# A nanobody against a secretion system C-terminal sorting domain-containing protein

The target is a secretion system C-terminal sorting domain-containing protein from unclassified Imperialibacter, possibly just one domain of it.

Target sequence: MAPAVTGVGDNLADKVQVYPNPAQSYIEVMLPDNITKASYRLTQISGQVVKYGDMQLNGGKTKITVEDIGPGVYLLDISGVRYTEVFRVIKN

Starting nanobody, numbered sequentially along the chain: QVQLVESGGGLVQAGGSLRLSCAASGFTDIIDNMAWYRQAPGKEREWVAAIIVIIDPIKYADSVKGRFTISRDNAKNTVYLQMNSLKPEDTAVYYCYVTALNHYWGQGTQVTVSA

All structures and outcomes here are computed predictions, and none has been tested in the laboratory.

## CDR1, CDR3 and the target strand from E85 to R88

The first design carries N33W in the binder's CDR1, and predicted binding is reduced. Neither the starting nanobody nor this variant has a reliably modelled position on the target, so there are no contacts to explain the difference. The starting sequence remains the running best.

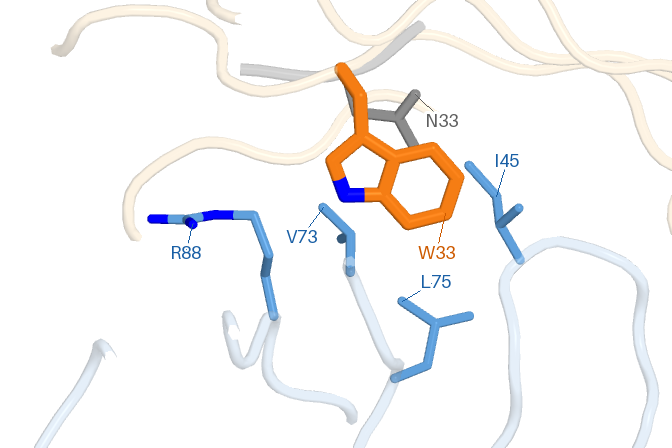
N33W near target I45, V73, L75 and R88, with the old binder laid onto the new pose; the old side chain is gray, the new one orange and the target's residues blue. Each close-up shows one of several predicted models, with close polar atoms joined by dashes; only those that persist from model to model count as bonds in the text.

With T99K in CDR3, predicted affinity rises. The nanobody now settles into a defined position, with its K99 against target E85 and F87. A long side chain with a positive tip plausibly suits this pairing of an acid and an aromatic ring. This design becomes the running best.

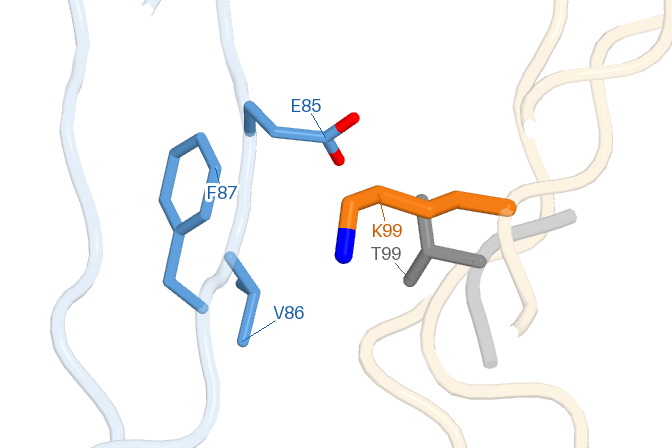
T99K with target E85, V86 and F87.

Making K99L at the same position lowers predicted affinity sharply. The lysine lies against target E85 and F87, whereas the leucine variant cannot be placed with any certainty. Hydrocarbon bulk alone is apparently not enough here, and K99 stays.

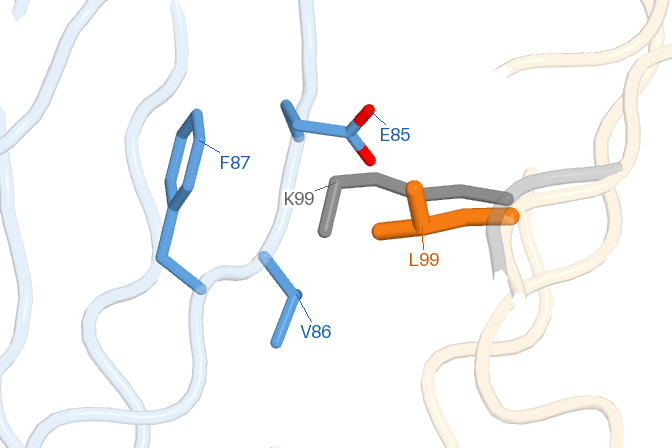
K99L beside target E85, V86 and F87, with the variant laid onto the earlier design's pose.

The next design pairs D32L in CDR1 with H103R in CDR3, and predicted binding is improved. Binder position 32 gives up a salt bridge to target R88 for broader nonpolar contact with V86, F87 and R88. At binder position 103, histidine hydrogen-bonds to target D14 and the backbone of A13. Arginine still touches D14, bonds to the backbone of both A13 and V16, and forms a salt bridge with E85.

Nearby, the binder's Y37 meets target A13 and its W105 gains a hydrogen bond to D14. The credit cannot be divided from this comparison, and both replacements enter the running best.

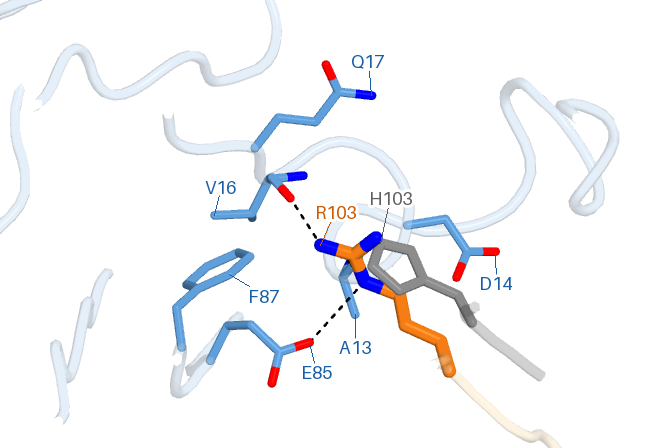
H103R with target A13, D14, V16, Q17, E85 and F87.

Together, L32W, A50K and N102E are expected to hurt binding badly, and the model loses any dependable placement. In the running best, the binder's L32 rests on target V86, F87 and R88, its A50 grazes T84, and its N102 has no lasting contact. The larger side chains at 32 or 50 may crowd the interface, but no single replacement can be blamed. None is kept.

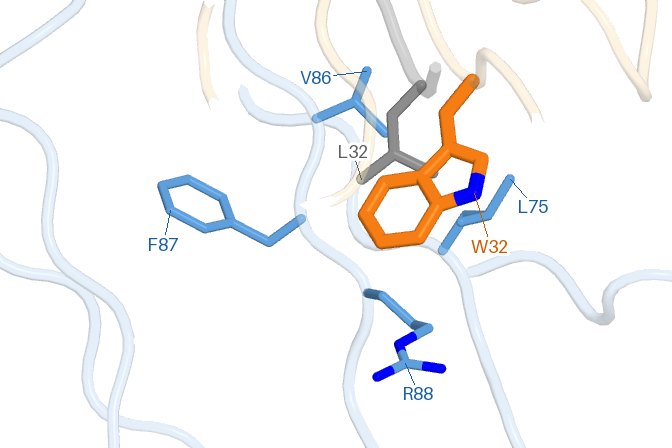
L32W with target L75, V86, F87 and R88.

K99L, now made alongside L32 and R103, brings a large fall in predicted affinity. In this background the lysine touches target E85 and hydrogen-bonds to the backbone of V86. Leucine has neither a charge nor a side-chain donor, which may be why the complex again becomes uncertain. The running best keeps its lysine.

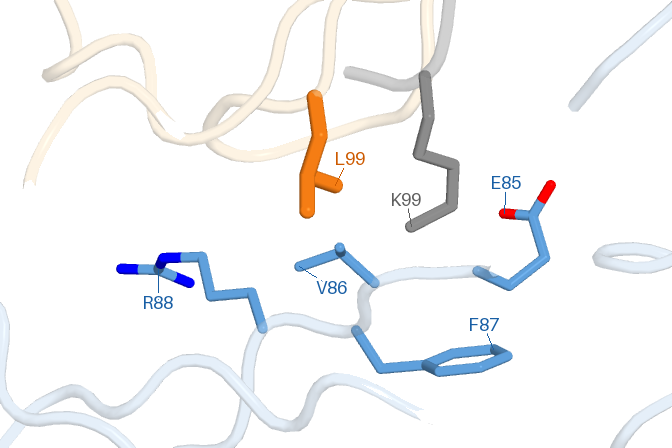
K99L with target E85, V86, F87 and R88.

When N33K, I52W and N102I are combined, predicted binding is greatly reduced, with no trustworthy arrangement of the two proteins. Beforehand, the binder's N33 hydrogen-bonds to target E85 and touches V86, its I52 in CDR2 lies against D77 and V86, and its N102 is free. Two residues bordering target V86 thus grow at once, so crowding is a possible cause. All three replacements are dropped.

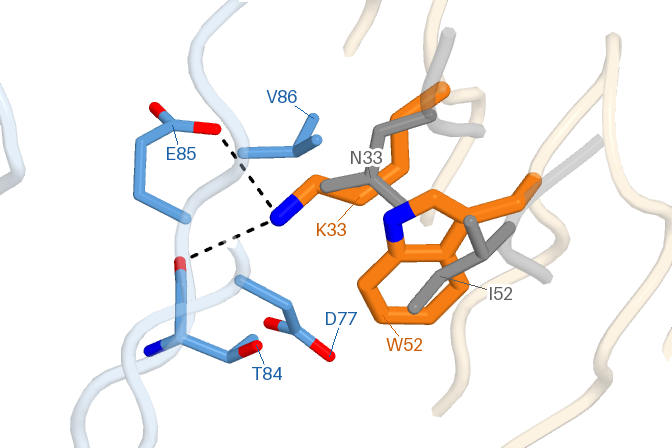
N33K and I52W with target D77, T84, E85 and V86.

The reversion K99T is expected to hurt binding. Threonine only brushes target E85 and V86, and the lysine's backbone hydrogen bond is gone. The binder's R103 picks up target F87, but its L32 loses F87, its N33 loses the bond to E85, and its Y37 leaves A13. Lysine seems to steady its neighbours as well as making contacts of its own, and it is retained.

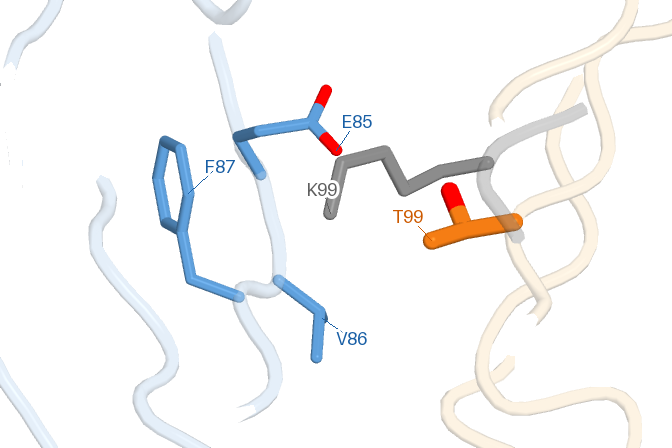
K99T with target E85, V86 and F87.

## The L75 patch and the surface near D14

I55V in CDR2 leaves predicted binding essentially unchanged. Isoleucine touches target T43, I45, G47 and L75, while valine, one carbon smaller, keeps only G47 and L75. The contacts with T43 and I45 therefore appear to add little. The running best keeps I55.

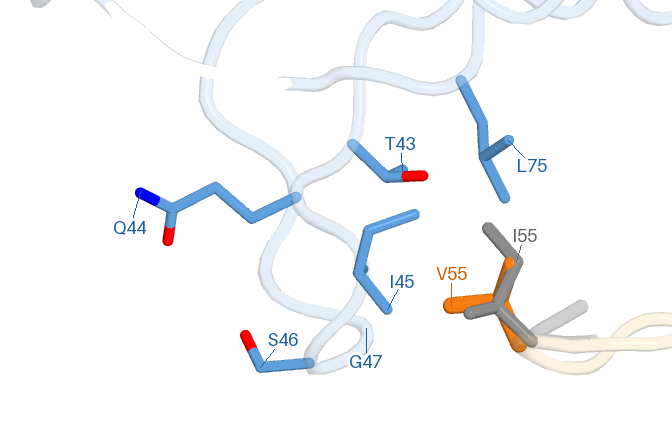
I55V with target T43, Q44, I45, S46, G47 and L75.

Predicted affinity falls with R103N. Arginine links the backbone of target A13 and V16 to the side chain of E85, whereas the short, neutral asparagine manages only a hydrogen bond to D14. The nanobody also shifts: its N33 leaves target V86, its Y37 leaves A13, and its W47 loses a backbone-to-backbone hydrogen bond with R82. Arginine's reach and charge probably help hold the whole binder in register, and R103 stays.

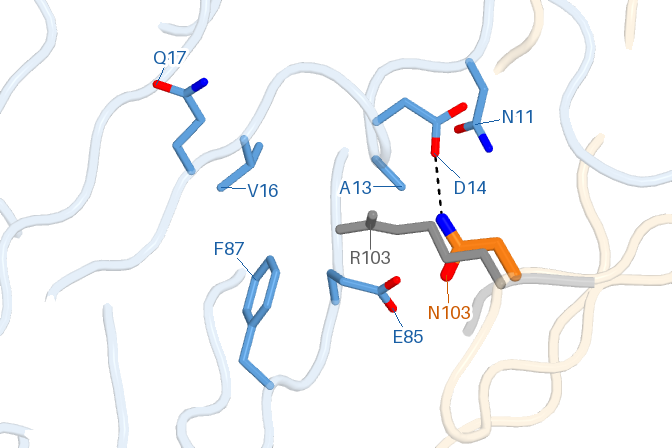
R103N with target N11, A13, D14, V16, Q17, E85 and F87.

I54L makes no real difference to predicted affinity. Both isomers rest on target L75, suggesting that this nonpolar contact is indifferent to where the side chain branches. The replacement is not carried forward.

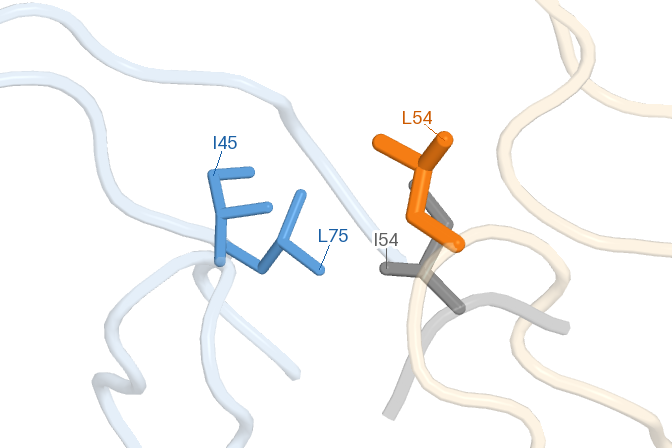
I54L with target I45 and L75.

## The neighbouring strands bearing D77 and E85

A design with N33R and K99R shows a steep drop in predicted binding. The binder's N33 and K99 both engage target E85 and V86, but with two arginines the model finds no convincing way to seat the nanobody. Although target E85 is acidic, there may be too little room around it for these bulky positive groups. Their separate effects are unknown, and neither is kept.

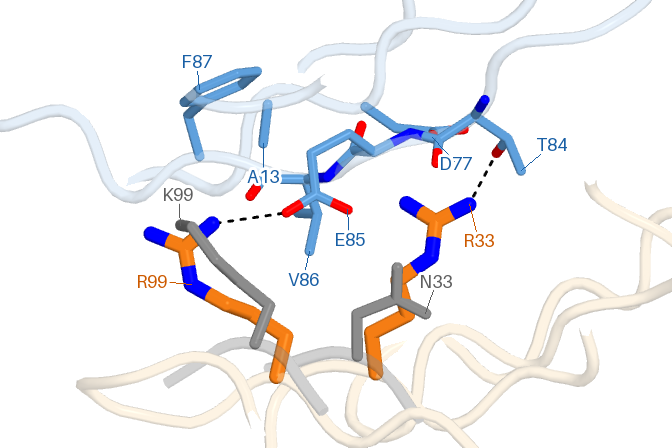
N33R and K99R with target A13, D77, T84, E85, V86 and F87.

With L32I and I52A, predicted binding is reduced and the binder's placement becomes uncertain. Both original residues touch target V86, with L32 also covering F87 and R88, and I52 reaching D77. Changing the branching of one while truncating the other may loosen this nonpolar cluster, though either could be responsible. The running best stands.

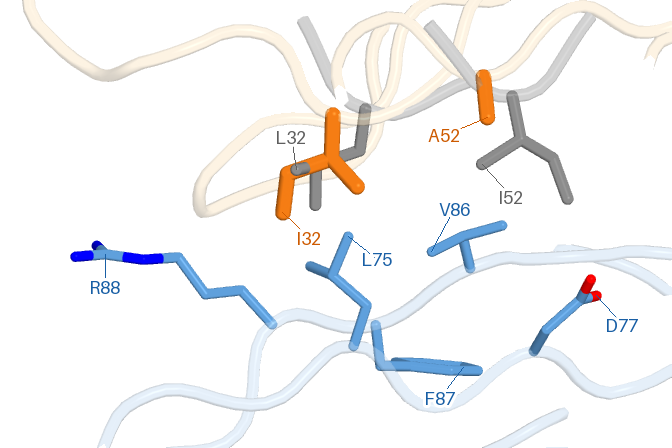
L32I and I52A with target L75, D77, V86, F87 and R88.

The CDR2 replacement P57R is expected to help binding. Proline makes no lasting contact, while arginine forms a salt bridge with target D77 and lies against R41. The attraction to D77 seems to outweigh the nearby like charge.

Elsewhere, the binder's K99 gains a salt bridge to target E85, its R103 bonds to the backbone of D14, and its E44 meets R82. The binder's N33 loses its bond to target E85, while its Y37 and I55 lose touch with A13 and T43 respectively. R57 joins the running best.

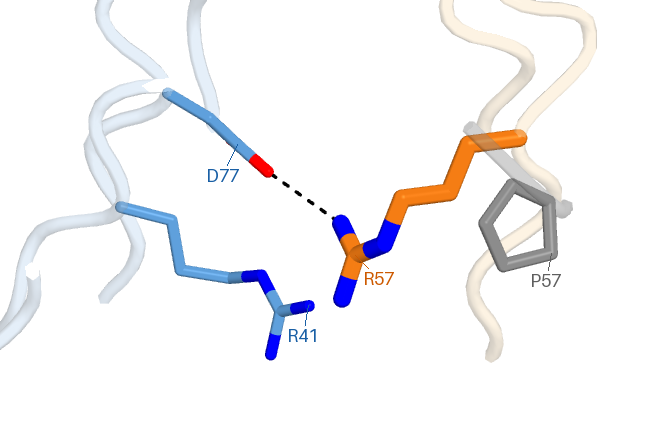
P57R with target R41 and D77.

Predicted affinity rises when N33L, L101G and N102G are made together. Asparagine at binder position 33 by now touches only target V86, and leucine lies against both E85 and V86. Positions 101 and 102 have no steady target contact before or after, so any effect of the glycines is probably through the shape or flexibility of CDR3.

The binder's I55 regains target T43, its K59 settles against D77 and its Y97 against E85, while its R103 fits less closely to E85 but keeps the salt bridge. No replacement is tested alone, and all three pass into the running best.

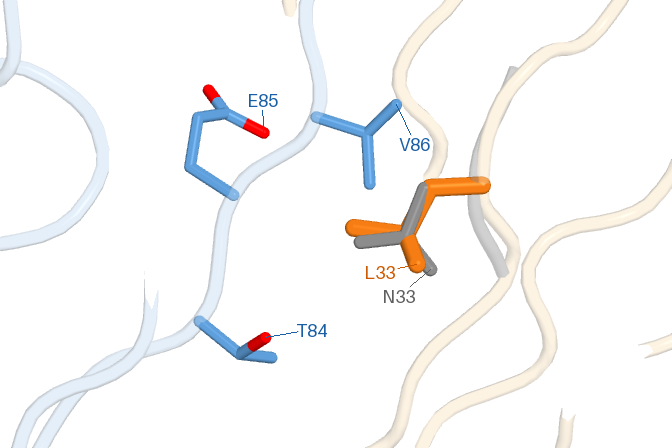
N33L with target T84, E85 and V86.

Combining R57L with R103H reduces predicted binding. Leucine at binder position 57 still touches target R41 but cannot form the salt bridge to D77. Histidine at 103 merely skims target E85, giving up that salt bridge and the backbone bonds to A13, D14 and V16. The binder's I52 and I55 also lose target V86 and T43 respectively. The result fits the earlier evidence for each arginine, and both are retained.

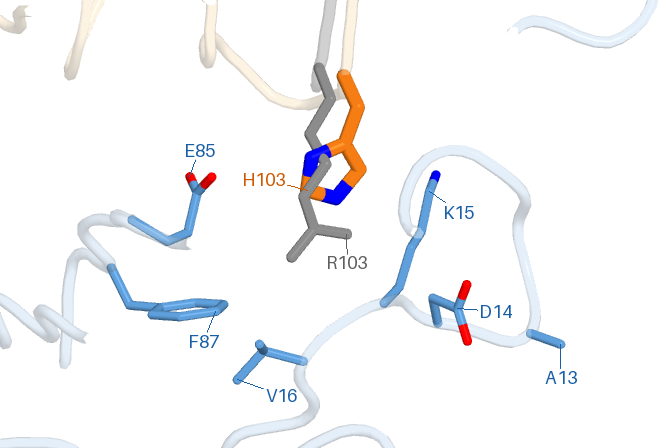
R103H with target A13, D14, K15, V16, E85 and F87.

The set L33Y, Y97F and K99R makes predicted affinity fall steeply. Tyrosine at binder position 33 keeps leucine's contacts and adds a hydrogen bond to target E85. However, F97 lacks the hydroxyl that bonds to E85 and loses steady contact, while R99 only grazes E85, without lysine's salt bridge or its bond to the V86 backbone.

The nanobody shifts, and its R103 loses the backbone of target A13 and V16. New contacts from binder L32 to target V86, and from K59 to I78 and T84, evidently do not compensate. Disruption around E85 is a likely cause, though no one replacement is isolated, and none is kept.

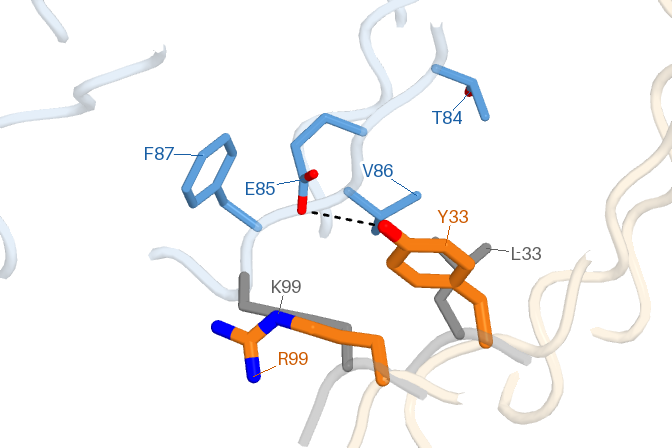
L33Y and K99R with target T84, E85, V86 and F87.

## What this target wants from a binder

The best design overall carries D32L, N33L, P57R, T99K, L101G, N102G and H103R. Its predicted binding is far better than that of the start, and its interface is modelled with confidence.

Final sequence: QVQLVESGGGLVQAGGSLRLSCAASGFTDIILLMAWYRQAPGKEREWVAAIIVIIDRIKYADSVKGRFTISRDNAKNTVYLQMNSLKPEDTAVYYCYVKAGGRYWGQGTQVTVSA

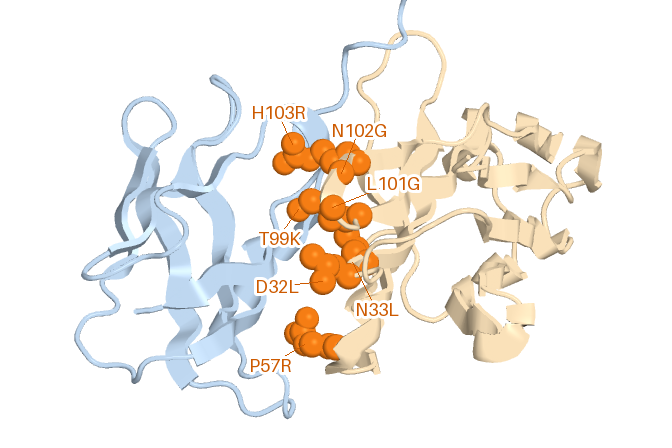
The whole final complex, with the target pale blue, the binder pale orange and the side chains that differ from the start as orange spheres.

The predictions favor a binder organised around target E85, which meets the binder's Y97, K99 and R103. Position 99 does best as lysine, which also bonds to the V86 backbone. Position 103 does best as arginine, spanning from E85 to the backbone of A13, D14 and V16. A further arginine at binder position 57 pairs with target D77, as does the binder's K59.

Around these charges, the models favor medium-sized aliphatic side chains. The binder's L32, L33 and I52 cover the target strand from E85 to R88, although their individual contributions are unresolved. Positions 54 and 55 lie on target L75 and tolerate conservative changes, and glycine is accommodated at 101 and 102. The unchanged framework also takes part, with binder W47 bonding to the backbone of target G80 to Y83, E44 pairing with R82, Y37 bonding to the T84 backbone, and W105 bonding to D14.

The predictions argue most clearly against leucine or threonine at binder position 99 and against shortening R103. They also disfavor, mostly on the evidence of combined replacements, arginine at 99, tryptophan at 32 or 52, and aromatic or long basic side chains at 33. Positive charge appears useful where its length and shape fit the site, and simply adding more near target E85 is not expected to help.